# A nanobody against the helical face of an HPt domain

The surface covered by this nanobody lay mostly on the helices of its target, an HPt domain-containing protein, where aromatic and aliphatic side chains sat among charged ones. All structures and outcomes here were computed, and none was measured in an experiment.

Target sequence: MKDMVDELPGLAKVRTRFLEMLVDRQALIAEHALSAWEGETLQDINGNLEAAKAILHQIAGTAGSLGFSDLGVAARSCESEVIAHLEGPDADLAICPGEIIYHMDLFVKQCEETLNTLA

Starting nanobody: QVQLVETGGGLVQPGGSLRLSCAASGFTVDDHWMGWARQVPGKGLEWVSQIMIVGLPSYQDSVKGRFTISRDNAKSTVYLQMNSLKPEDTAVYYCAKFDGENIKPSELWGQGTQVTVSS

Structure prediction before any mutation:
Amino acid sequence: MKDMVDELPGLAKVRTRFLEMLVDRQALIAEHALSAWEGETLQDINGNLEAAKAILHQIAGTAGSLGFSDLGVAARSCESEVIAHLEGPDADLAICPGEIIYHMDLFVKQCEETLNTLA
Amino acid sequence: QVQLVETGGGLVQPGGSLRLSCAASGFTVDDHWMGWARQVPGKGLEWVSQIMIVGLPSYQDSVKGRFTISRDNAKSTVYLQMNSLKPEDTAVYYCAKFDGENIKPSELWGQGTQVTVSS
């Protein structure tokens, strides 16, 4: 898990800011995952998946360069699953993709572990 | 040995309360969706409630506001607090480990606990 990132000038401040933002981002992903799971309409389900996807994209785009490579890979994997569902044959059905919601839940746990271990 | 043991069922009058407990051994409860299903006389199994890995609960519409799922990770125990019980809540209640999909017959099941709501 450790790498050379802590030795670069100024990088510690950017990493701290990333972790501070991760607190809010992981909570929002969890809330969107639950709202999609409980969603009754296509708009409720897909709207929450789109919102979670956007946050996953932000994490995936920055985590690796800040020394959180495993988290970045996980965010990208989870984002890719959401994209595949939204662009796939089930996107026009009011069907919540429960396996994807479960994977979002696992990702949020990984965020919590990162915050507790490195904070 | 992986095992789930349900307790806390019994006979109660309409409007009454019961607290079900599910003691788990052989696995880590906070690495899974955990929850409750019930076998209603003359019907199949139906999902009642589940708690996500990050601790967020979800409920069947007919029990929202009356039932509360919770988890104590240190005790490897999942609870279902059932308030304002109705005769239609009469069932055998099973604790289950979920994988983010509908209940599967091959999932880990305990012996169940009978809840009877009757005048």

Residues are numbered sequentially along each chain, without an antibody numbering scheme. CDR1, CDR2 and CDR3 are the binder's variable loops. Each mutant was made from, and compared with, the best design up to that point, called the current lead.

## 1. Positions 31 and 33

The first mutant carried glycine in place of Asp31 and tyrosine in place of Trp33. It was predicted to bind far more weakly than the starting design. In CDR1, Asp31 had formed a salt bridge with target Lys109, while Trp33 had rested against target Trp37, Ile101 and Tyr102 and hydrogen-bonded to Asp105. The mutant could not be placed reliably, and neither swap could be blamed alone.

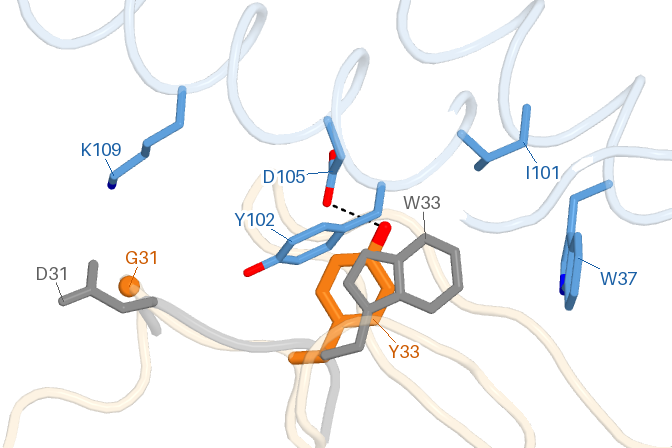
Tyrosine in place of Trp33 and glycine in place of Asp31, with old side chains gray, new ones orange, and target residues, including Trp37, Asp105 and Lys109, blue. The close-ups each come from a single predicted structure, whose polar contacts are dashed; the description keeps to bonds found in a majority of the models.

## 2. Position 101

Engineered into the current lead, phenylalanine in place of Glu101 preserved predicted binding. The CDR3 glutamate had sat near the like charge of target Glu99, whereas the ring lay against target Gly98. Removing an apparent repulsion brought no clear benefit, and the lead was unchanged.

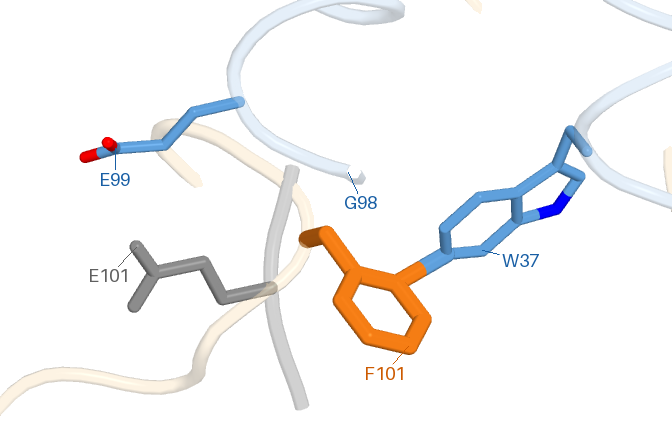
Phenylalanine in place of Glu101, with target Trp37, Gly98 and Glu99.

## 3. Positions 32 and 57

Binding was modelled with glutamate in place of His32 and phenylalanine in place of Pro57, and the result was a large loss. His32 in CDR1 had only grazed target Tyr102, as Pro57 in CDR2 had target Leu34 and Glu38. No dependable complex emerged, which such faint contacts did not explain.

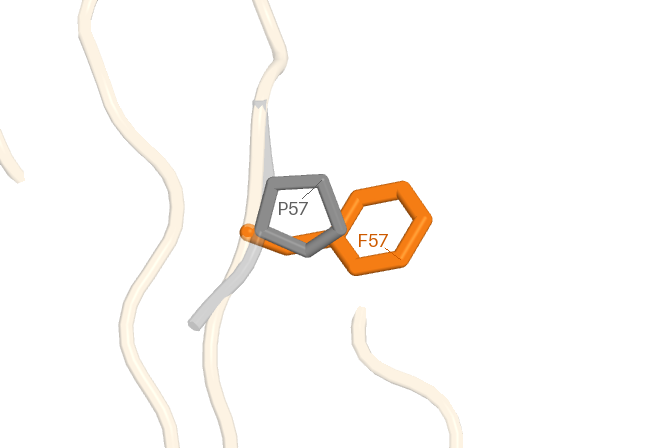
Phenylalanine in place of Pro57, with no target residue near enough to draw.

## 4. Positions 31 and 33

Once isoleucine stood in place of Asp31 and lysine in place of Trp33, the nanobody became a far weaker binder in the prediction, with no settled position on the target. Isoleucine could not form a salt bridge with target Lys109, and lysine offered no broad ring for target Trp37 and Tyr102. Either change may have mattered.

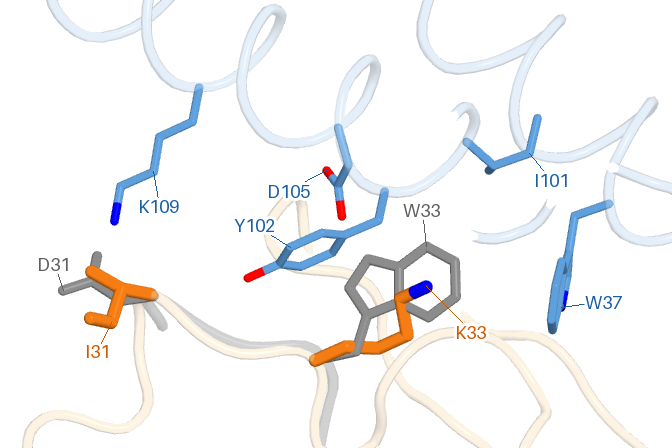
Lysine in place of Trp33 and isoleucine in place of Asp31, overlaid on the earlier pose with target Trp37, Tyr102 and Lys109.

## 5. Position 54

Serine in place of Val54 was expected to raise affinity. The CDR2 valine had pressed against target Asp105 and Val108, with a backbone hydrogen bond to Asp105. Serine kept that bond and added a side-chain bond to the same aspartate, while binder Leu56 gained contact with target Glu31. A small hydroxyl probably suited the carboxylate better than a hydrocarbon did. This mutant became the current lead.

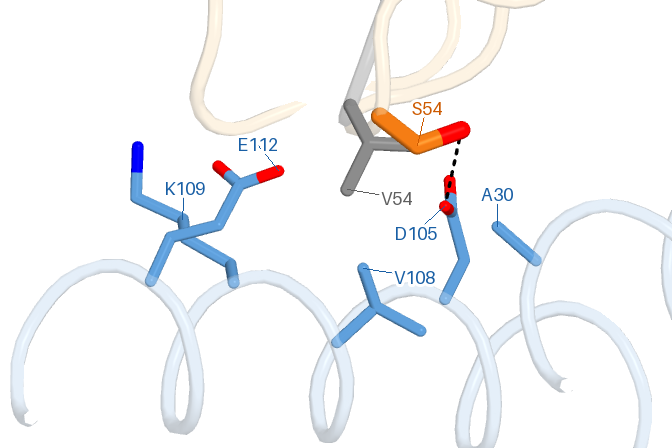
Serine in place of Val54, with target Asp105, Val108 and Lys109.

## 6. Positions 30 and 33

Glutamate in place of Asp30 was evaluated with phenylalanine in place of Trp33. This mutant was predicted to bind more weakly than the current lead. Glu30 in CDR1 retained a salt bridge to target Lys109 but lost the backbone hydrogen bond. Phe33 still met target Ile101 and Tyr102, but no longer lay against Trp37 and, lacking the indole NH, touched Asp105 without bonding to it. Binder Ser54 also lost its side-chain bond to that aspartate. New contacts from binder Gln50 and Met52 to target Trp37 apparently did not compensate.

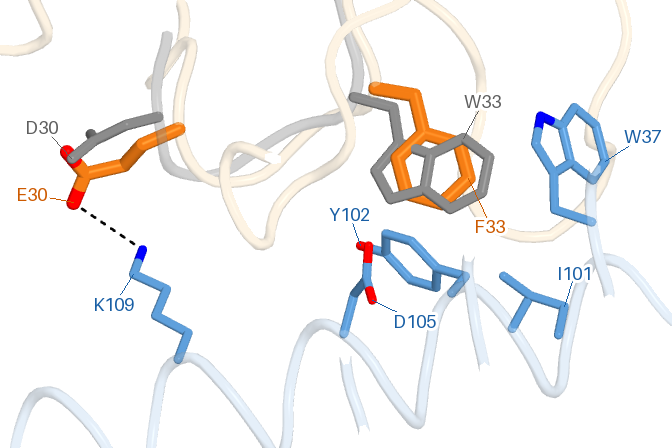
Phenylalanine in place of Trp33 and glutamate in place of Asp30, with target Trp37, Asp105 and Lys109.

## 7. Positions 56 and 57

Built into the current lead, methionine in place of both Leu56 and Pro57 greatly tightened predicted binding. Leu56 had contacted target Ala30, Glu31 and Leu34, whereas Met56 lay against Ala30 and Asp105. Binder position 57 stayed at the fringe. Binder Gln50 gained a hydrogen bond to target Trp37, Met52 settled against that ring, and Ser54 reached target Val108, although Asp30 and Asp31 lost their links to target Lys109.

These scattered changes suggested that CDR2 had reseated itself, though the share of each swap was unknown. Both were carried forward.

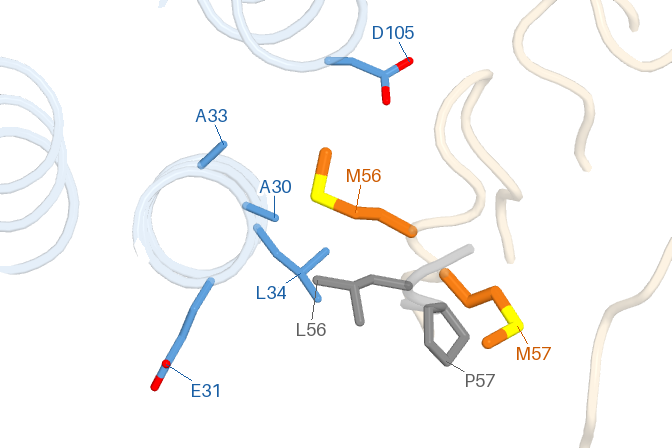
Methionine in place of Leu56 and Pro57, with target Ala30, Leu34 and Asp105.

## 8. Positions 52 and 54

With asparagine in place of Met52 and arginine in place of Ser54, the computed result was a large loss of binding. Met52 in CDR2 had touched target Trp37 and Asp105, and Ser54 had bonded to that aspartate beside target Val108 and Lys109. No trustworthy arrangement was found. Asparagine may have been too short and polar, or arginine too bulky.

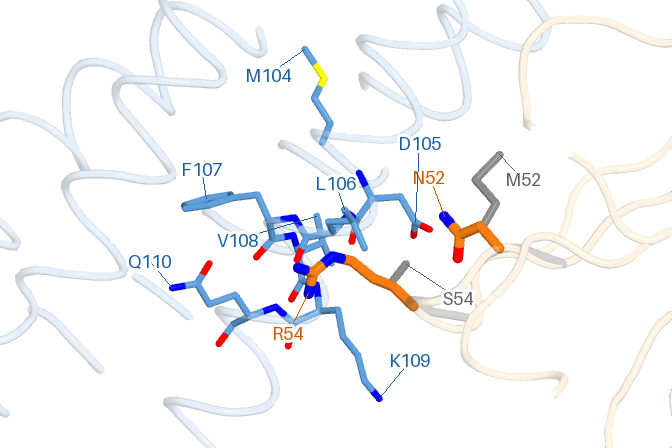
Arginine in place of Ser54 and asparagine in place of Met52, overlaid on the earlier pose with target Asp105, Val108 and Lys109.

## 9. Positions 59 and 100

Once phenylalanine was introduced in place of Tyr59 and aspartate in place of Gly100, predicted binding was neither tighter nor weaker. The bond from CDR2 position 59 to target Glu38 used the backbone and survived removal of the hydroxyl. In CDR3, Asp100 leaned on and hydrogen-bonded to target Tyr102, which glycine had merely brushed. The added contact brought no evident gain, and neither swap was kept.

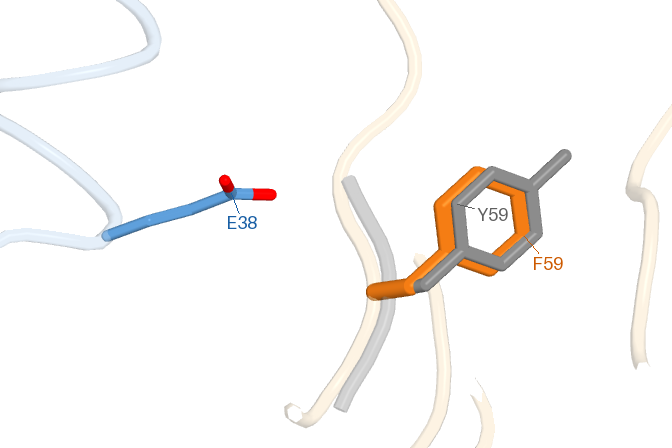
Phenylalanine in place of Tyr59, with target Glu38.

## 10. Position 54

Aspartate in place of Ser54 was expected to lower affinity sharply. Serine's hydroxyl could donate a hydrogen bond to target Asp105, whereas aspartate would bring a negative charge up to that carboxylate. Repulsion was the likely cause, although the mutant gave no reliable structure in which to check it.

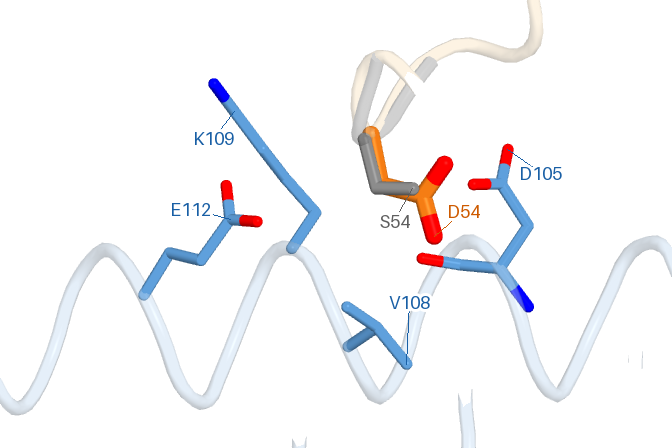
Aspartate in place of Ser54, overlaid on the earlier pose with target Asp105, Lys109 and Glu112.

## 11. Positions 53 and 102

This mutant had glutamate in place of both Ile53 and Asn102, and was predicted to bind far more weakly than the current lead. Ile53 in CDR2 had nestled against target Tyr102 and Leu106, with a backbone bond to Asp105. Binder Asn102 in CDR3 had made no lasting contact. The mutant's placement was uncertain. Charge on a hydrophobic patch was a plausible cause, but that swap was not tested alone.

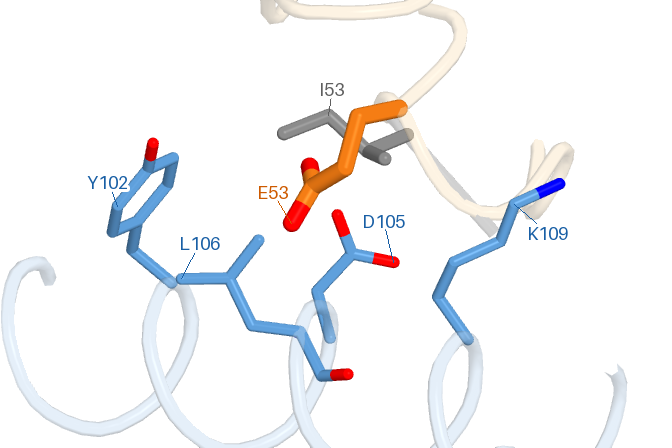
Glutamate in place of Ile53, overlaid on the earlier pose with target Tyr102, Asp105 and Leu106.

## 12. Positions 53 and 54

Engineered together, leucine in place of Ile53 and lysine in place of Ser54 greatly loosened modelled binding, leaving no credible complex. Leucine altered the branching that had fitted target Tyr102 and Leu106, and lysine removed the hydroxyl bonded to target Asp105. As with arginine, a long side chain may not have fitted there despite its complementary charge.

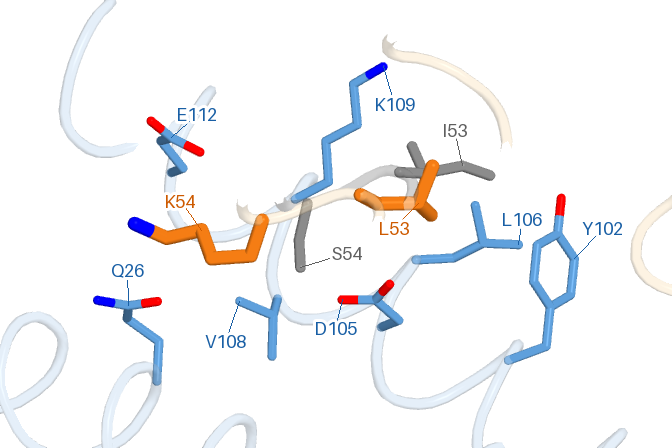
Lysine in place of Ser54 and leucine in place of Ile53, with target Tyr102, Asp105, Leu106 and Lys109.

## 13. Positions 52 and 59

Binding was computed for tyrosine in place of Met52 and asparagine in place of Tyr59, and it fell far below that of the current lead. Tyr52 hydrogen-bonded to target Trp37 but gave up methionine's packing, and Asn59 lost the backbone bond to target Glu38. Binder Gln50 and Ile103 also lost their contacts with target Trp37, suggesting a wider disturbance around that ring.

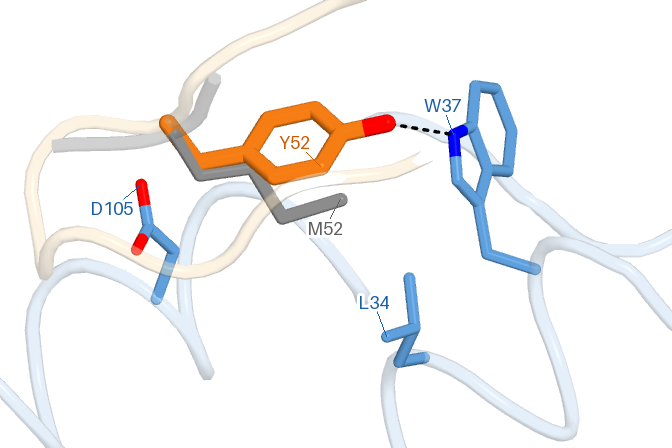
Tyrosine in place of Met52, with target Leu34, Trp37 and Asp105.

## 14. Positions 56 and 101

Once it carried lysine in place of Met56 and asparagine in place of Glu101, the nanobody was predicted to be a much weaker binder. Lys56 touched target Ala30 and Leu34 but left Asp105, while Asn101 remained marginal. Hydrogen bonds from binder Gln50 and Tyr59 to target Trp37 and Glu38 disappeared, as did the contact of Ser54 with target Lys109. The pattern pointed toward a poorer CDR2 fit without isolating the lysine.

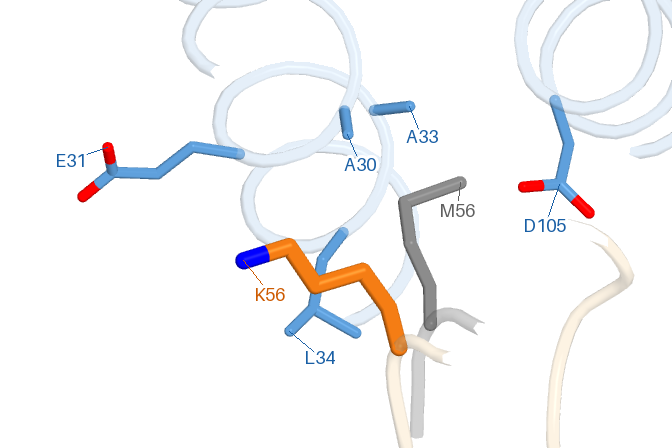
Lysine in place of Met56, with target Ala30, Leu34 and Asp105.

## 15. Position 33

Methionine in place of Trp33 was expected to reduce affinity greatly, and no convincing binding geometry remained. This swap isolated the tryptophan. A flexible hydrophobic chain apparently could not replace an indole that both spanned target Trp37, Ile101 and Tyr102 and donated a hydrogen bond to Asp105.

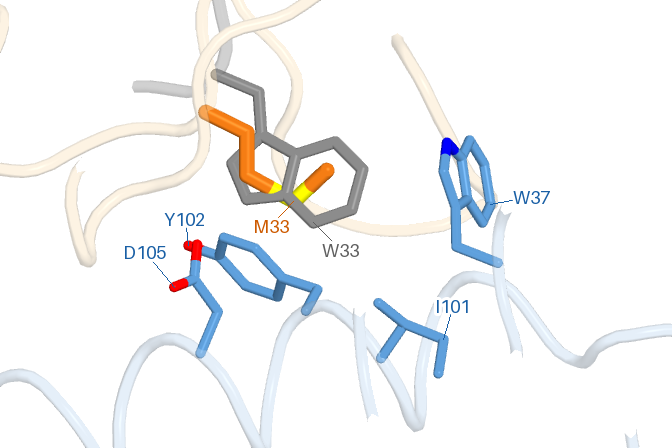
Methionine in place of Trp33, with target Trp37, Ile101, Tyr102 and Asp105.

## 16. Positions 33 and 56

Leucine in place of Trp33 was evaluated alongside isoleucine in place of Met56. Predicted binding was far weaker, and the complex was poorly defined. Losing the indole may have been enough, given the previous mutant. Whether isoleucine could cover target Ala30 and Asp105 as Met56 had remained open.

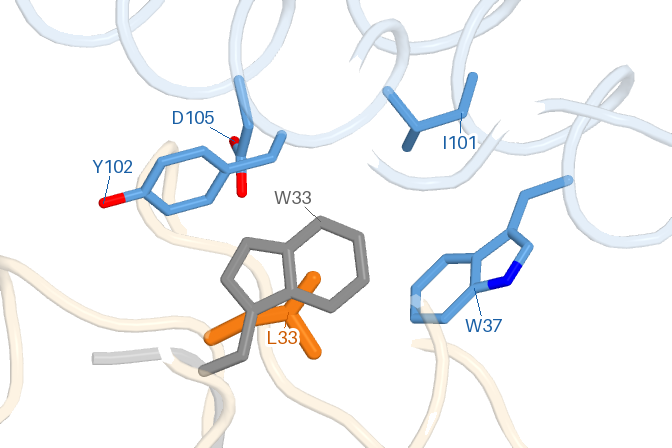
Leucine in place of Trp33, with target Trp37, Ile101, Tyr102 and Asp105.

## 17. Positions 54 and 100

Introduced into the current lead, threonine in place of Ser54 and alanine in place of Gly100 severely loosened predicted binding. Yet Thr54 kept serine's hydrogen bonds to target Asp105, and Ala100 rested on target Tyr102. Binder Met56 lost its contact with target Asp105, but the contacts did not account for so large a drop.

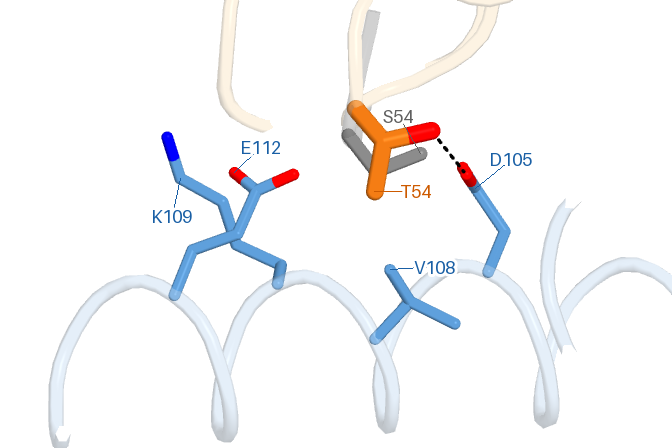
Threonine in place of Ser54, with target Asp105, Val108 and Lys109.

## 18. Positions 56 and 59

For valine in place of Met56 and asparagine in place of Tyr59, the modelled result was a large loss of binding, with no well-supported placement. Valine may have been too short to span target Ala30 and Asp105. However, Asn59 had also appeared in mutant 13, where the bond to target Glu38 was lost, so either swap could have contributed.

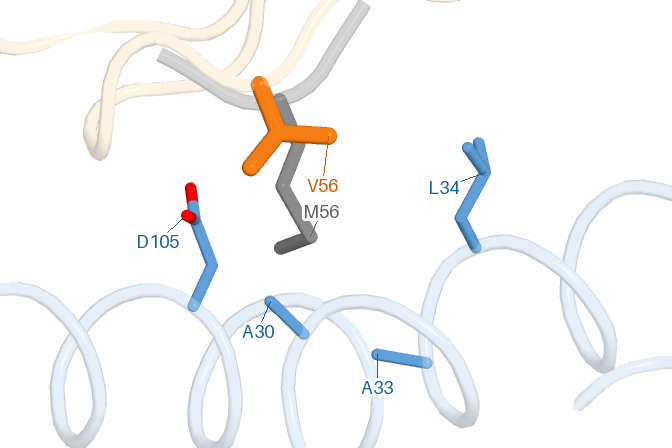
Valine in place of Met56, with target Ala30, Ala33, Leu34 and Asp105.

## 19. Positions 101 and 105

Once phenylalanine stood in place of Glu101 and alanine in place of Pro105, the nanobody was predicted to be a tighter binder. Glu101 had only skimmed the surface, whereas Phe101 lay across target Gly98, Glu99 and Tyr102. Binder Ile103 gave up its contacts with target Gly98 and Tyr102, and binder position 105 made no steady contact before or after.

The same phenylalanine had been neutral in mutant 2, so the gain may have depended on the altered CDR2 or on removing proline from CDR3. Both swaps were kept.

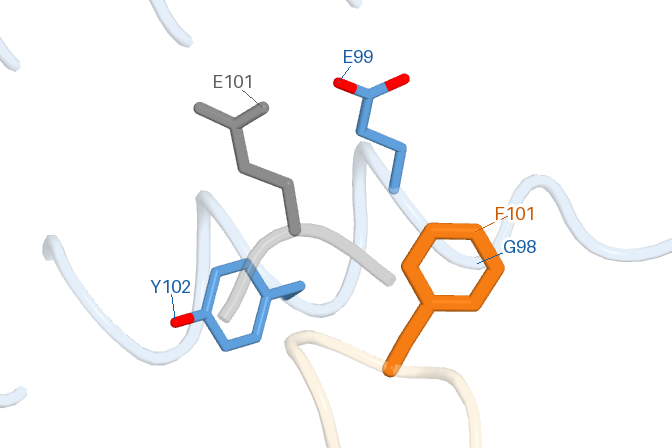
Phenylalanine in place of Glu101, with the old binder overlaid on the new pose beside target Gly98, Glu99 and Tyr102.

## What the predictions favored

Mutant 19 was the best design overall, with a confidently modelled interface and far stronger predicted binding than the start. It carried Ser54, Met56, Met57, Phe101 and Ala105.

Final nanobody: QVQLVETGGGLVQPGGSLRLSCAASGFTVDDHWMGWARQVPGKGLEWVSQIMISGMMSYQDSVKGRFTISRDNAKSTVYLQMNSLKPEDTAVYYCAKFDGFNIKASELWGQGTQVTVSS

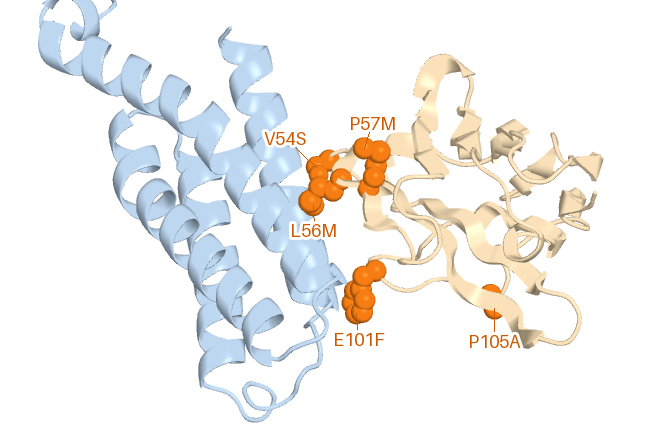
The whole final complex, with the target pale blue, the binder pale orange and side chains that differ from the start as orange spheres.

The predictions favored a binder that offered hydrogen bonds to target Asp105 while covering the hydrophobic surface around it. Tryptophan at binder position 33 did both. Ile53 added a backbone bond and nonpolar packing against target Tyr102 and Leu106, and position 54 did best with the small hydroxyl of serine.

Around that centre, the favored design set Gln50 and Met52 against target Trp37 and the long, unbranched Met56 against target Ala30, Ala33 and Asp105. Binder Ser58, the backbone of Tyr59 and Lys64 engaged target Glu38, while the ring of Phe101 covered the patch by target Gly98. The gains with Met56 and Phe101 each came alongside the replacement of a nearby proline, so the support was for those pairs.

The clearest things to avoid were replacing binder Trp33 and placing an acid at position 54. Paired swaps also argued, less directly, against larger side chains at 54, charge at 53 or 56, and replacing the methionines at 52 and 56.